# Minibinder replacements against a DUF3168 domain-containing protein

The target was a DUF3168 domain-containing protein.

Target sequence: MKKIDEFIAGKLIEACGKQVNVSPVIAKENVKLPLIIYACESFEAVHTKTKLEGYWSNYTIDIYTETHEEGSALSDKVIDALDGVQSEIVEQCTIESGSVDYTTCYIHTLKFRLAHE

Starting binder: MSSSSSSELSLSILRHLVERFESIMEKFKGLAPNGDDPENATLYAEYAELARALRELLERRERQ

Predicted starting complex, target first:
């Protein structure tokens, strides 16, 4: 799980650049946008009759921006970076859903499902 | 005065983050009941500490 967190963080930084604040969350009084937060929301172990084969992990990525256009552009970059990606530790990574909410800023939420060992 | 709009934006984000990580904490307790995987226990501990730190910050900010 921790190796998958590092994989996700690396892809987000690579795709969205150094101007974007990416997890881990910095507990600051004045949060700068754009901000991207990732977390493993849940996971499921996959077993054969005899042993543990791997995991399905469900990751949530929240993208906070001042404008809808900025949030949509970052969402596209995140999807391009993660959907269908593979590595030595990630067998499958698939976008499952996305949503947009507005409070005092735009919040684009993307949910990914990862198969990994 | 000048911090009110920044504080409102930060408070909204802090509240959302606290809710997110506390919800994750509840789900992890249900999904990793025995600590049969040390890496899951480590991740759980990190998320719990983050949730606690965020809640403390949120409560401090809301008192102001």
């Amino acid at each position: 799980m921790k190796k998958i967190d590092e994989f996700i963080a690396g892809k987000l930084i690579e795709a969205c650049g150094k101007q974007v604040n990416v997890s881990p969350v910095i507990a600051k009084e004045n949060v700068k946008l754009p901000l991207i937060i990732y977390a493993c929301e849940s996971f499921e172990a996959v077993h054969t009759k005899t042993k543990l084969e791997g995991y399905w992990s469900n990751y949530t990525i929240d993208i906070y921006t001042e404008t809808h256009e900025e949030g949509s552009a970052l969402s596209d970059k995140v999807i391009d970076a993660l959907d269908g990606v593979q590595s030595e530790i990630v067998e499958q990574c698939t976008i499952e859903s996305g949503s947009v909410d507005y409070t005092t800023c735009y919040i684009h939420t993307l949910k990914f499902r990862l198969a990994h060992e | 005065m000048s911090s009110s709009s920044s504080s409102e934006l930060s408070l909204s984000i802090l509240r959302h983050l606290v809710e997110r990580f506390e919800s994750i904490m509840e789900k992890f307790k249900g999904l990793a009941p025995n600590g049969d995987d040390p890496e899951n226990a480590t991740l759980y501990a990190e998320y719990a500490e983050l949730a606690r730190a965020l809640r403390e910050l949120l409560e401090r900010r809301e008192r102001q």

Every structure and binding outcome here was predicted by computation, and none was measured.

## Trial 1: D37I+T42D

D37I+T42D ranked about level with the starting design, which remained the current lead. In the binder's loop, D37 had hydrogen-bonded to target Y55, whereas isoleucine found no lasting partner. Position 42, in helix 2, stayed clear of the target either way. The loop hydrogen bond therefore looked dispensable.

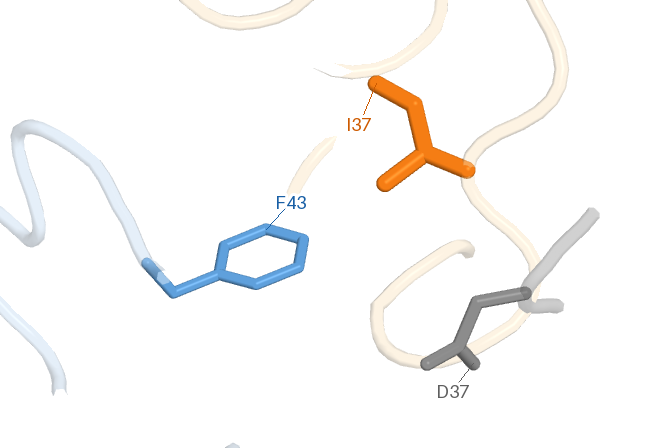
D37I near target F43, with the old binder laid onto the new pose; close-ups show old side chains in gray, new ones in orange and target residues in blue. Each close-up shows one of several predicted models, with close polar atoms joined by dashes; the text follows the consensus of the predictions, so the two can differ.

## Trial 2: I13V+L43W+Y47F+R61G

I13V+L43W+Y47F+R61G was strongly disfavored by the calculation and was dropped. No reliable binding arrangement emerged, so only the old contacts offered clues. In helix 1, I13 had rested against target V31, L33, Y64 and C105. In helix 2, L43 had touched target M1, and R61 had hydrogen-bonded to the backbone of target E29.

Binder Y47 had lain against target A39 and C40 while hydrogen-bonding to D5 and the C40 backbone. Phenylalanine lacks the hydroxyl for such bonds, a plausible cost that could not be separated from the other replacements.

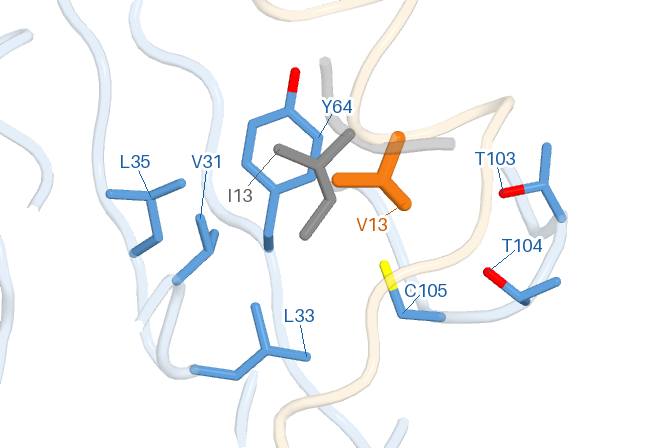
I13V with target V31, L33, Y64 and C105.

## Trial 3: T42D+E46D+Y47W

T42D+E46D+Y47W ranked far lower than the current lead, and its placement on the target was uncertain. T42D had been tolerated in trial 1, which pointed toward the other helix 2 replacements. E46 had formed a salt bridge with target K2, and the shorter aspartate might not have reached it. Tryptophan at binder position 47 was bulkier than tyrosine and again lacked the hydroxyl.

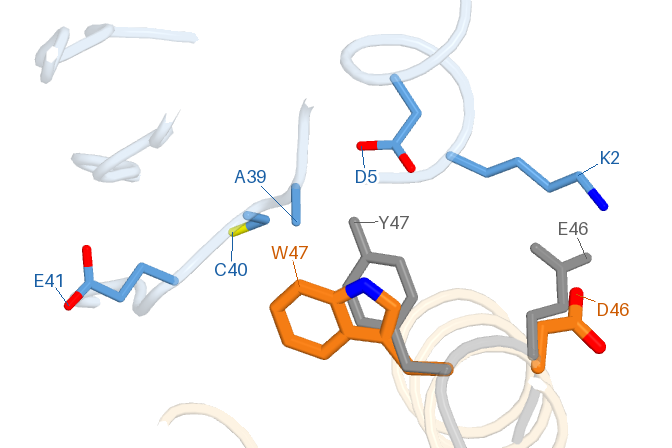
Y47W and E46D laid onto the earlier design's pose, near target K2, D5, A39 and C40.

## Trial 4: S6R+L9M+N34S

S6R+L9M+N34S was predicted to boost binding and became the current lead. In helix 1, M9 kept the leucine's contacts with target L33, T104 and C105, suggesting that a flexible hydrophobic chain suited this patch. R6 only grazed target N30, and position 34 had no stable target contact before or after.

Elsewhere, binder S10 settled against target V31, and binder E39 gained a salt bridge with target K3. These indirect changes may have helped, but no single replacement could be credited.

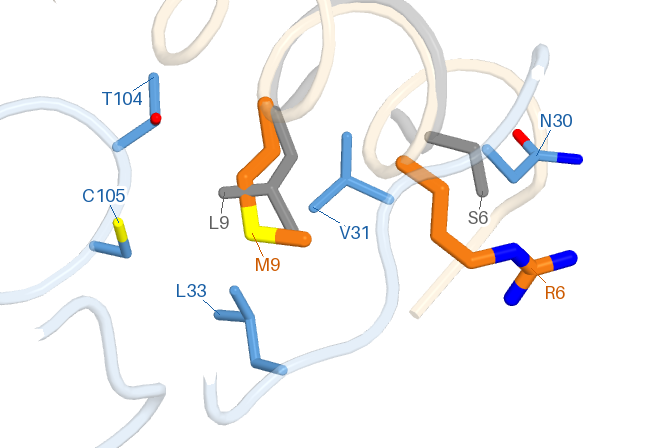
L9M and S6R with target N30, L33, T104 and C105.

## Trial 5: M9A+S10D+I13P+K27R

M9A+S10D+I13P+K27R underperformed badly in silico, gave no trustworthy complex and was discarded. Alanine removed most of the side chain that had met target L33, T104 and C105. Aspartate put a charge where S10 had hydrogen-bonded to the backbone of target V31. Proline, which cannot donate a backbone hydrogen bond, may have distorted helix 1 where I13 had met target Y64 and C105. Binder K27 had only brushed target E41, so it had little to lose.

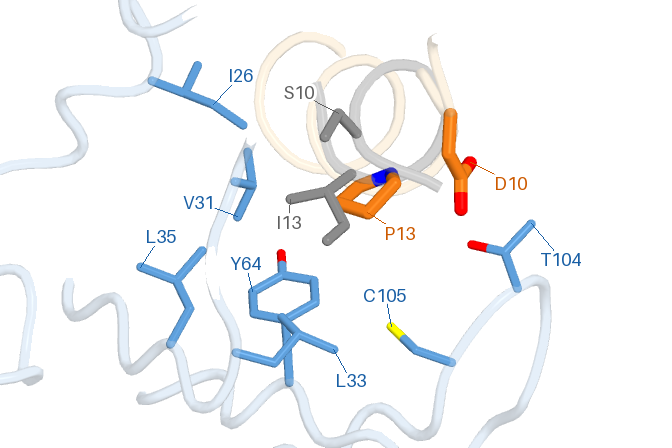
I13P and S10D laid onto the earlier design's pose, near target V31, L33, Y64 and C105.

## Trial 6: F28Y+L54V

F28Y+L54V ranked lower, leaving the current lead in place. Late in helix 1, F28 had leaned on target F43; tyrosine instead lay against target C40 and hydrogen-bonded to its backbone. Position 54, in helix 2, stayed at the fringe of target I26.

The binder also shifted: M9 lost target T104 and C105, and S10 lost its bond to the target V31 backbone. Those distant losses may have outweighed the new hydrogen bond.

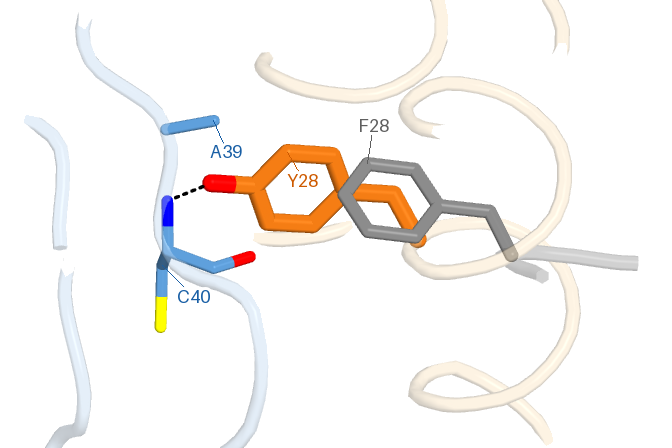
F28Y beside target A39 and C40, with the old binder laid onto the new pose.

## Trial 7: M9S+E39Y+E46D+Y47L

M9S+E39Y+E46D+Y47L was predicted to diminish binding sharply and was set aside without a dependable bound structure. Serine shrank the hydrophobic side chain at binder position 9. In helix 2, E39Y removed the charge paired with target K3, E46D shortened the partner of target K2, and Y47L removed the ring and hydroxyl facing target A39, C40 and D5. Any of these could have mattered.

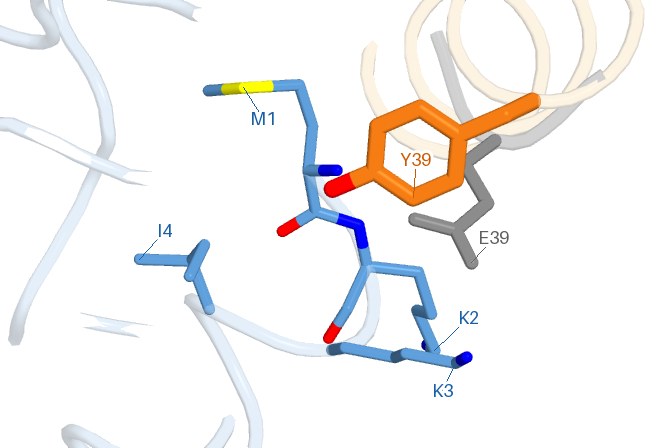
E39Y laid onto the earlier design's pose, near target M1, K2, K3 and I4.

## Trial 8: F28Y+L50N

The calculation heavily disfavored F28Y+L50N, so the current lead stood. Binder Y28 hydrogen-bonded to the target C40 backbone, this time staying against target F43. In helix 2, L50 had packed against target P24, which the polar asparagine hardly reached. Binder E39 also lost its salt bridge with target K3, and binder N40 left target M1. A looser helix 2 was a possible explanation in this particular design.

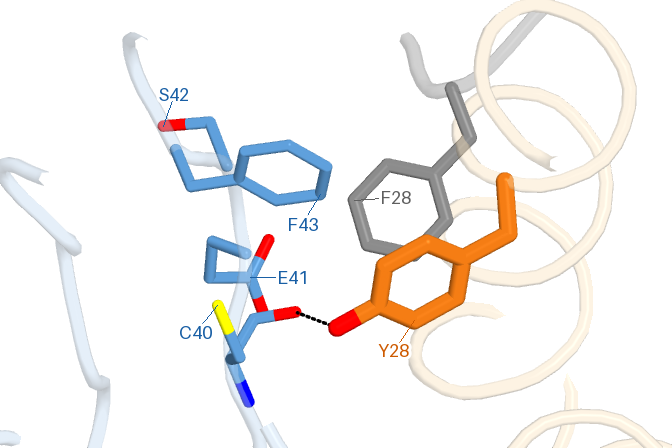
F28Y with target C40, E41, S42 and F43.

## Trial 9: I24M+Y47G+L57R

I24M+Y47G+L57R ranked far below the current lead, with no convincing docked arrangement. Binder I24 in helix 1 had contacted target E41, and L57 in helix 2 had contacted target A27 in the starting design. Arginine brought charge to that nonpolar contact, while glycine erased the Y47 side chain and could have destabilized helix 2. Their separate effects were unresolved.

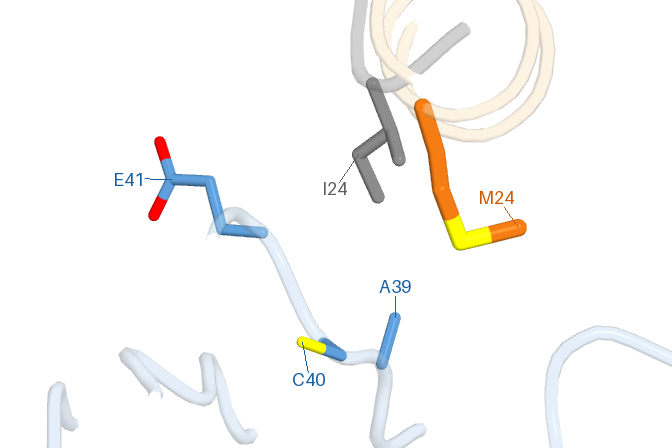
I24M with target A39, C40 and E41.

## Trial 10: L31Y+L43N+L50Y+R61K

L31Y+L43N+L50Y+R61K underperformed in silico and was not kept. Y31 lost the leucine's faint contact with target F43. In helix 2, N43 still touched target M1, Y50 still touched target P24, and K61 turned a marginal contact with target E29 into a backbone hydrogen bond.

The cost may have been electrostatic. Salt bridges from binder R20 to target E41 and from binder E39 to target K3 disappeared, and binder E46 approached the similarly negative target D5.

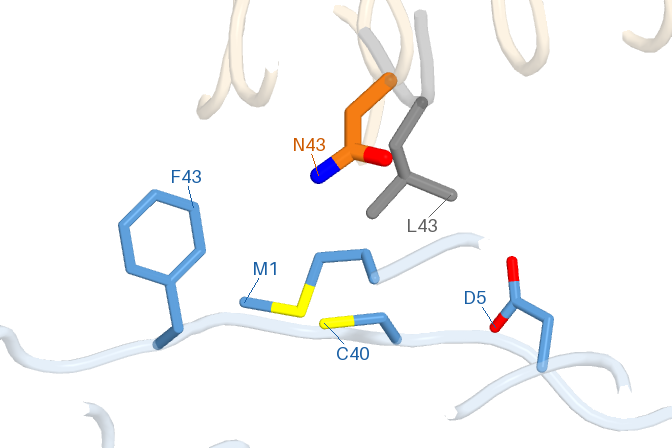
L43N with target M1, D5, C40 and F43.

## Trial 11: E8R+S12T+K27S+L43F

E8R+S12T+K27S+L43F was disfavored by the calculation, and the current lead was retained. Binder F43 extended the leucine's contact with target M1 to D5, C40 and the target's own F43. Binder S27 hydrogen-bonded to the target E41 backbone.

Early in helix 1, however, T12 merely touched target T103, where serine had hydrogen-bonded to T103 and T104. Binder M9 lost target L33, T104 and C105, while position 8 remained peripheral. Although binder S10 gained a bond to target T104, the gains apparently did not repay the losses around this loop.

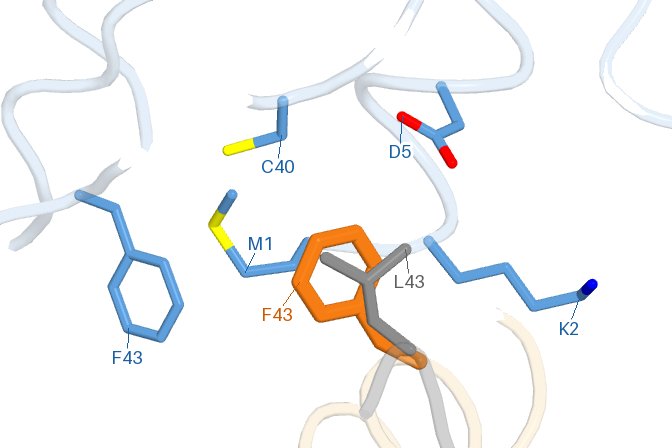
L43F with target M1, D5, C40 and F43.

## Trial 12: K27R+E46D+L50F

K27R+E46D+L50F was predicted to diminish binding greatly and was dropped, with no credible placement to inspect. K27R preserved the charge near target E41, L50F put a larger side chain where leucine had met target P24, and E46D again shortened the partner of target K2. E46D had now featured in several steep declines, this time with binder Y47 intact, although never alone.

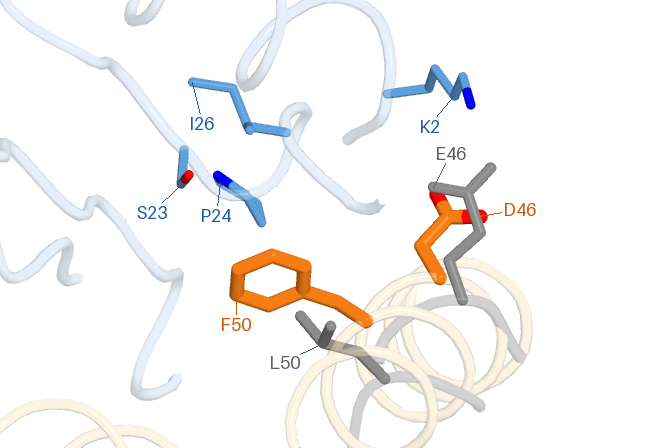
L50F and E46D with target K2, S23, P24 and I26.

## Trial 13: S10V+I13A+L50N+L54V

S10V+I13A+L50N+L54V ranked far higher and became the current lead. V10 traded serine's hydrogen bond for nonpolar contact with target V31 and L33. A helical turn away, A13 kept target Y64 but released C105. Binder R6 and M9 reached target E66, M9 left target L33, and binder K27 bonded to the target E41 backbone. The valine and smaller alanine may together have let helix 1 seat better.

In helix 2, position 50 moved from target P24 to V25, and V54 had no persistent contact. Both replacements had appeared in lower-ranked variants, so their effects probably depended on context.

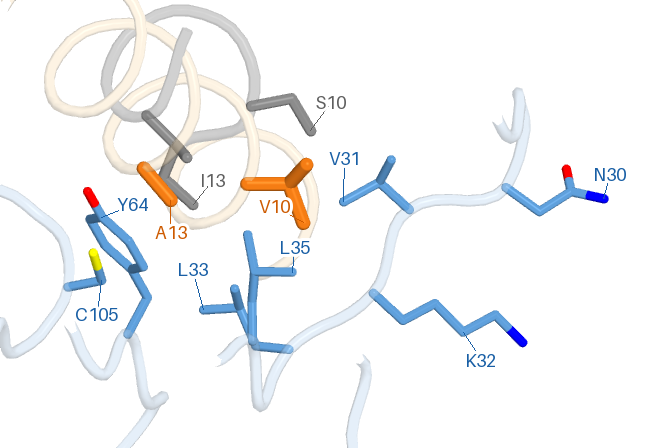
I13A and S10V with target V31, L33, Y64 and C105.

## Trial 14: L17K+R20Q+F21Y

L17K+R20Q+F21Y fell far behind the current lead in silico, and no reliable complex was obtained. In the middle of helix 1, L17 had contacted target I26 and I37, F21 had contacted target I37, and R20 had formed salt bridges with target E41 and D62. Adding charge and a hydroxyl to the hydrophobic patch while removing those salt bridges plausibly explained the decline, despite also removing a like-charge approach to target K111.

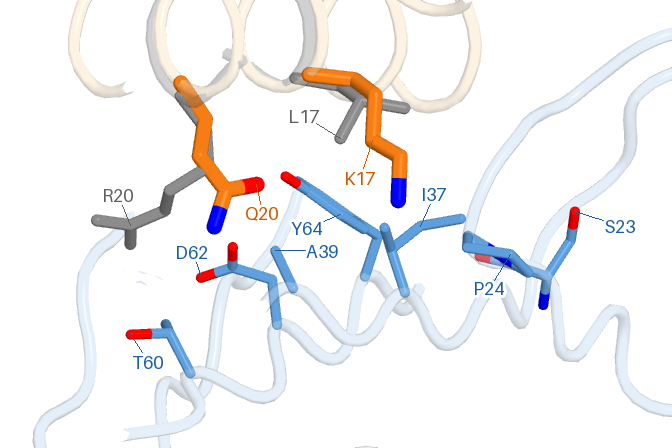
L17K and R20Q laid onto the earlier design's pose, near target I37, D62 and Y64.

## Trial 15: F28Y+D36G

F28Y+D36G was favored by the calculation and became the current lead. Binder Y28 retained the contact with target F43 and added hydrogen bonds to the backbone of target C40, E41 and S42. Binder E39 and L43 also engaged target M1.

Loop position 36 had no steady target contact, though glycine may have eased the turn. Since F28Y had accompanied declines in trials 6 and 8, its hydroxyl probably helped only when the surrounding design positioned it well.

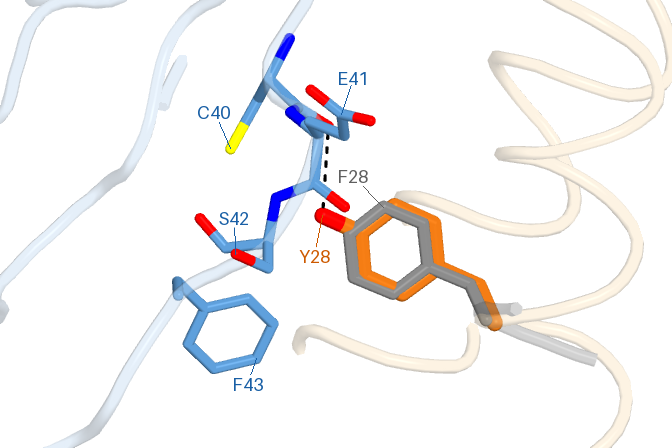
F28Y with target C40, E41, S42 and F43.

## Trial 16: M9R+H16M

M9R+H16M ranked much lower and was discarded, its binding arrangement unresolved. In helix 1, M9 had packed against target E66, T104 and C105, and arginine put a charge into that contact. H16 had rested against target Y64 and I107 and hydrogen-bonded to Y64, a role methionine would be expected to fill poorly. Either replacement could have been responsible.

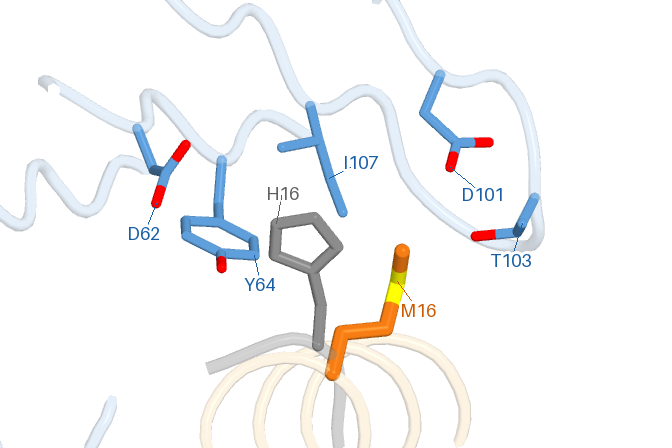
H16M with target D62, Y64, T103 and I107.

## Trial 17: L17A+K27R+R61E

L17A+K27R+R61E left predicted binding essentially unchanged, so the current lead stayed. A17 gave up target I26 and I37 but made a backbone hydrogen bond to target Y64, while binder R20 and F21 gained contacts with target I37 and A39, respectively. R27 added a salt bridge with target E41, and E61 lost arginine's bond to the target V31 backbone. Gains and losses may have cancelled.

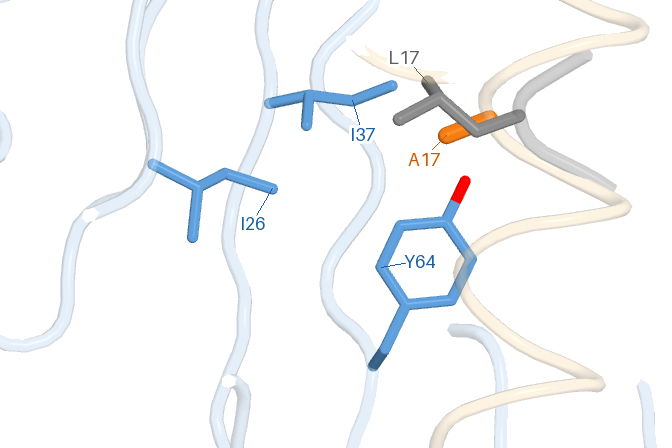
L17A with target I26, I37 and Y64.

## The final design and what the predictions favor

The best design came from trial 15 and carried S6R+L9M+S10V+I13A+F28Y+N34S+D36G+L50N+L54V. It ranked far higher than the start, with a confidently predicted interface.

Final binder: MSSSSRSEMVLSALRHLVERFESIMEKYKGLAPSGGDPENATLYAEYAENARAVRELLERRERQ

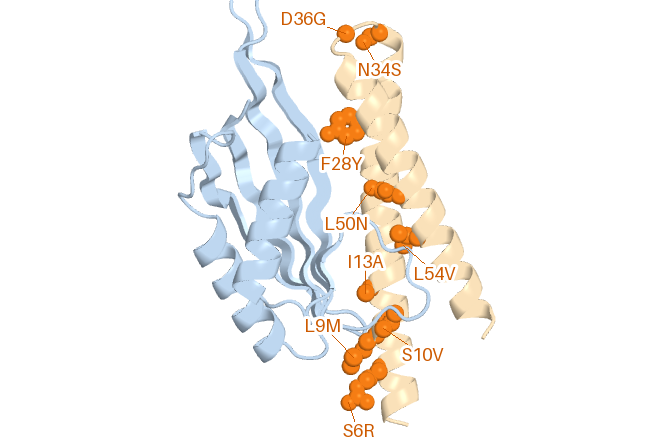
The final complex, with the target in pale blue, the binder in pale orange and side chains that differ from the start as orange spheres.

Because replacements came in groups, these preferences are inferences. Early in helix 1, the predictions favor a long hydrophobic residue at 9 against target T104 and C105, and valine at 10 against target V31 and L33, paired with alanine at 13. They also favor keeping the hydrogen bonds from binder S12 to target T103 and from binder H16 to target Y64.

Further along, they favor nonpolar residues at 17 and 21 near target I37, with alanine tolerated at 17, and arginines at 6 and 20 facing target E66 and D62. Aromatic residues at 28 and 47 flank the target's A39–F43 strand, where tyrosines can bond to the backbone. Tyrosine at 47 is the safest choice, while its value at 28 depends on context.

The predictions argue against proline within helix 1, small or charged residues at 9, lysine at 17, aspartate at 46 and replacing Y47. Above all, they favor keeping both ends of the interface seated, since new local contacts often came with losses elsewhere.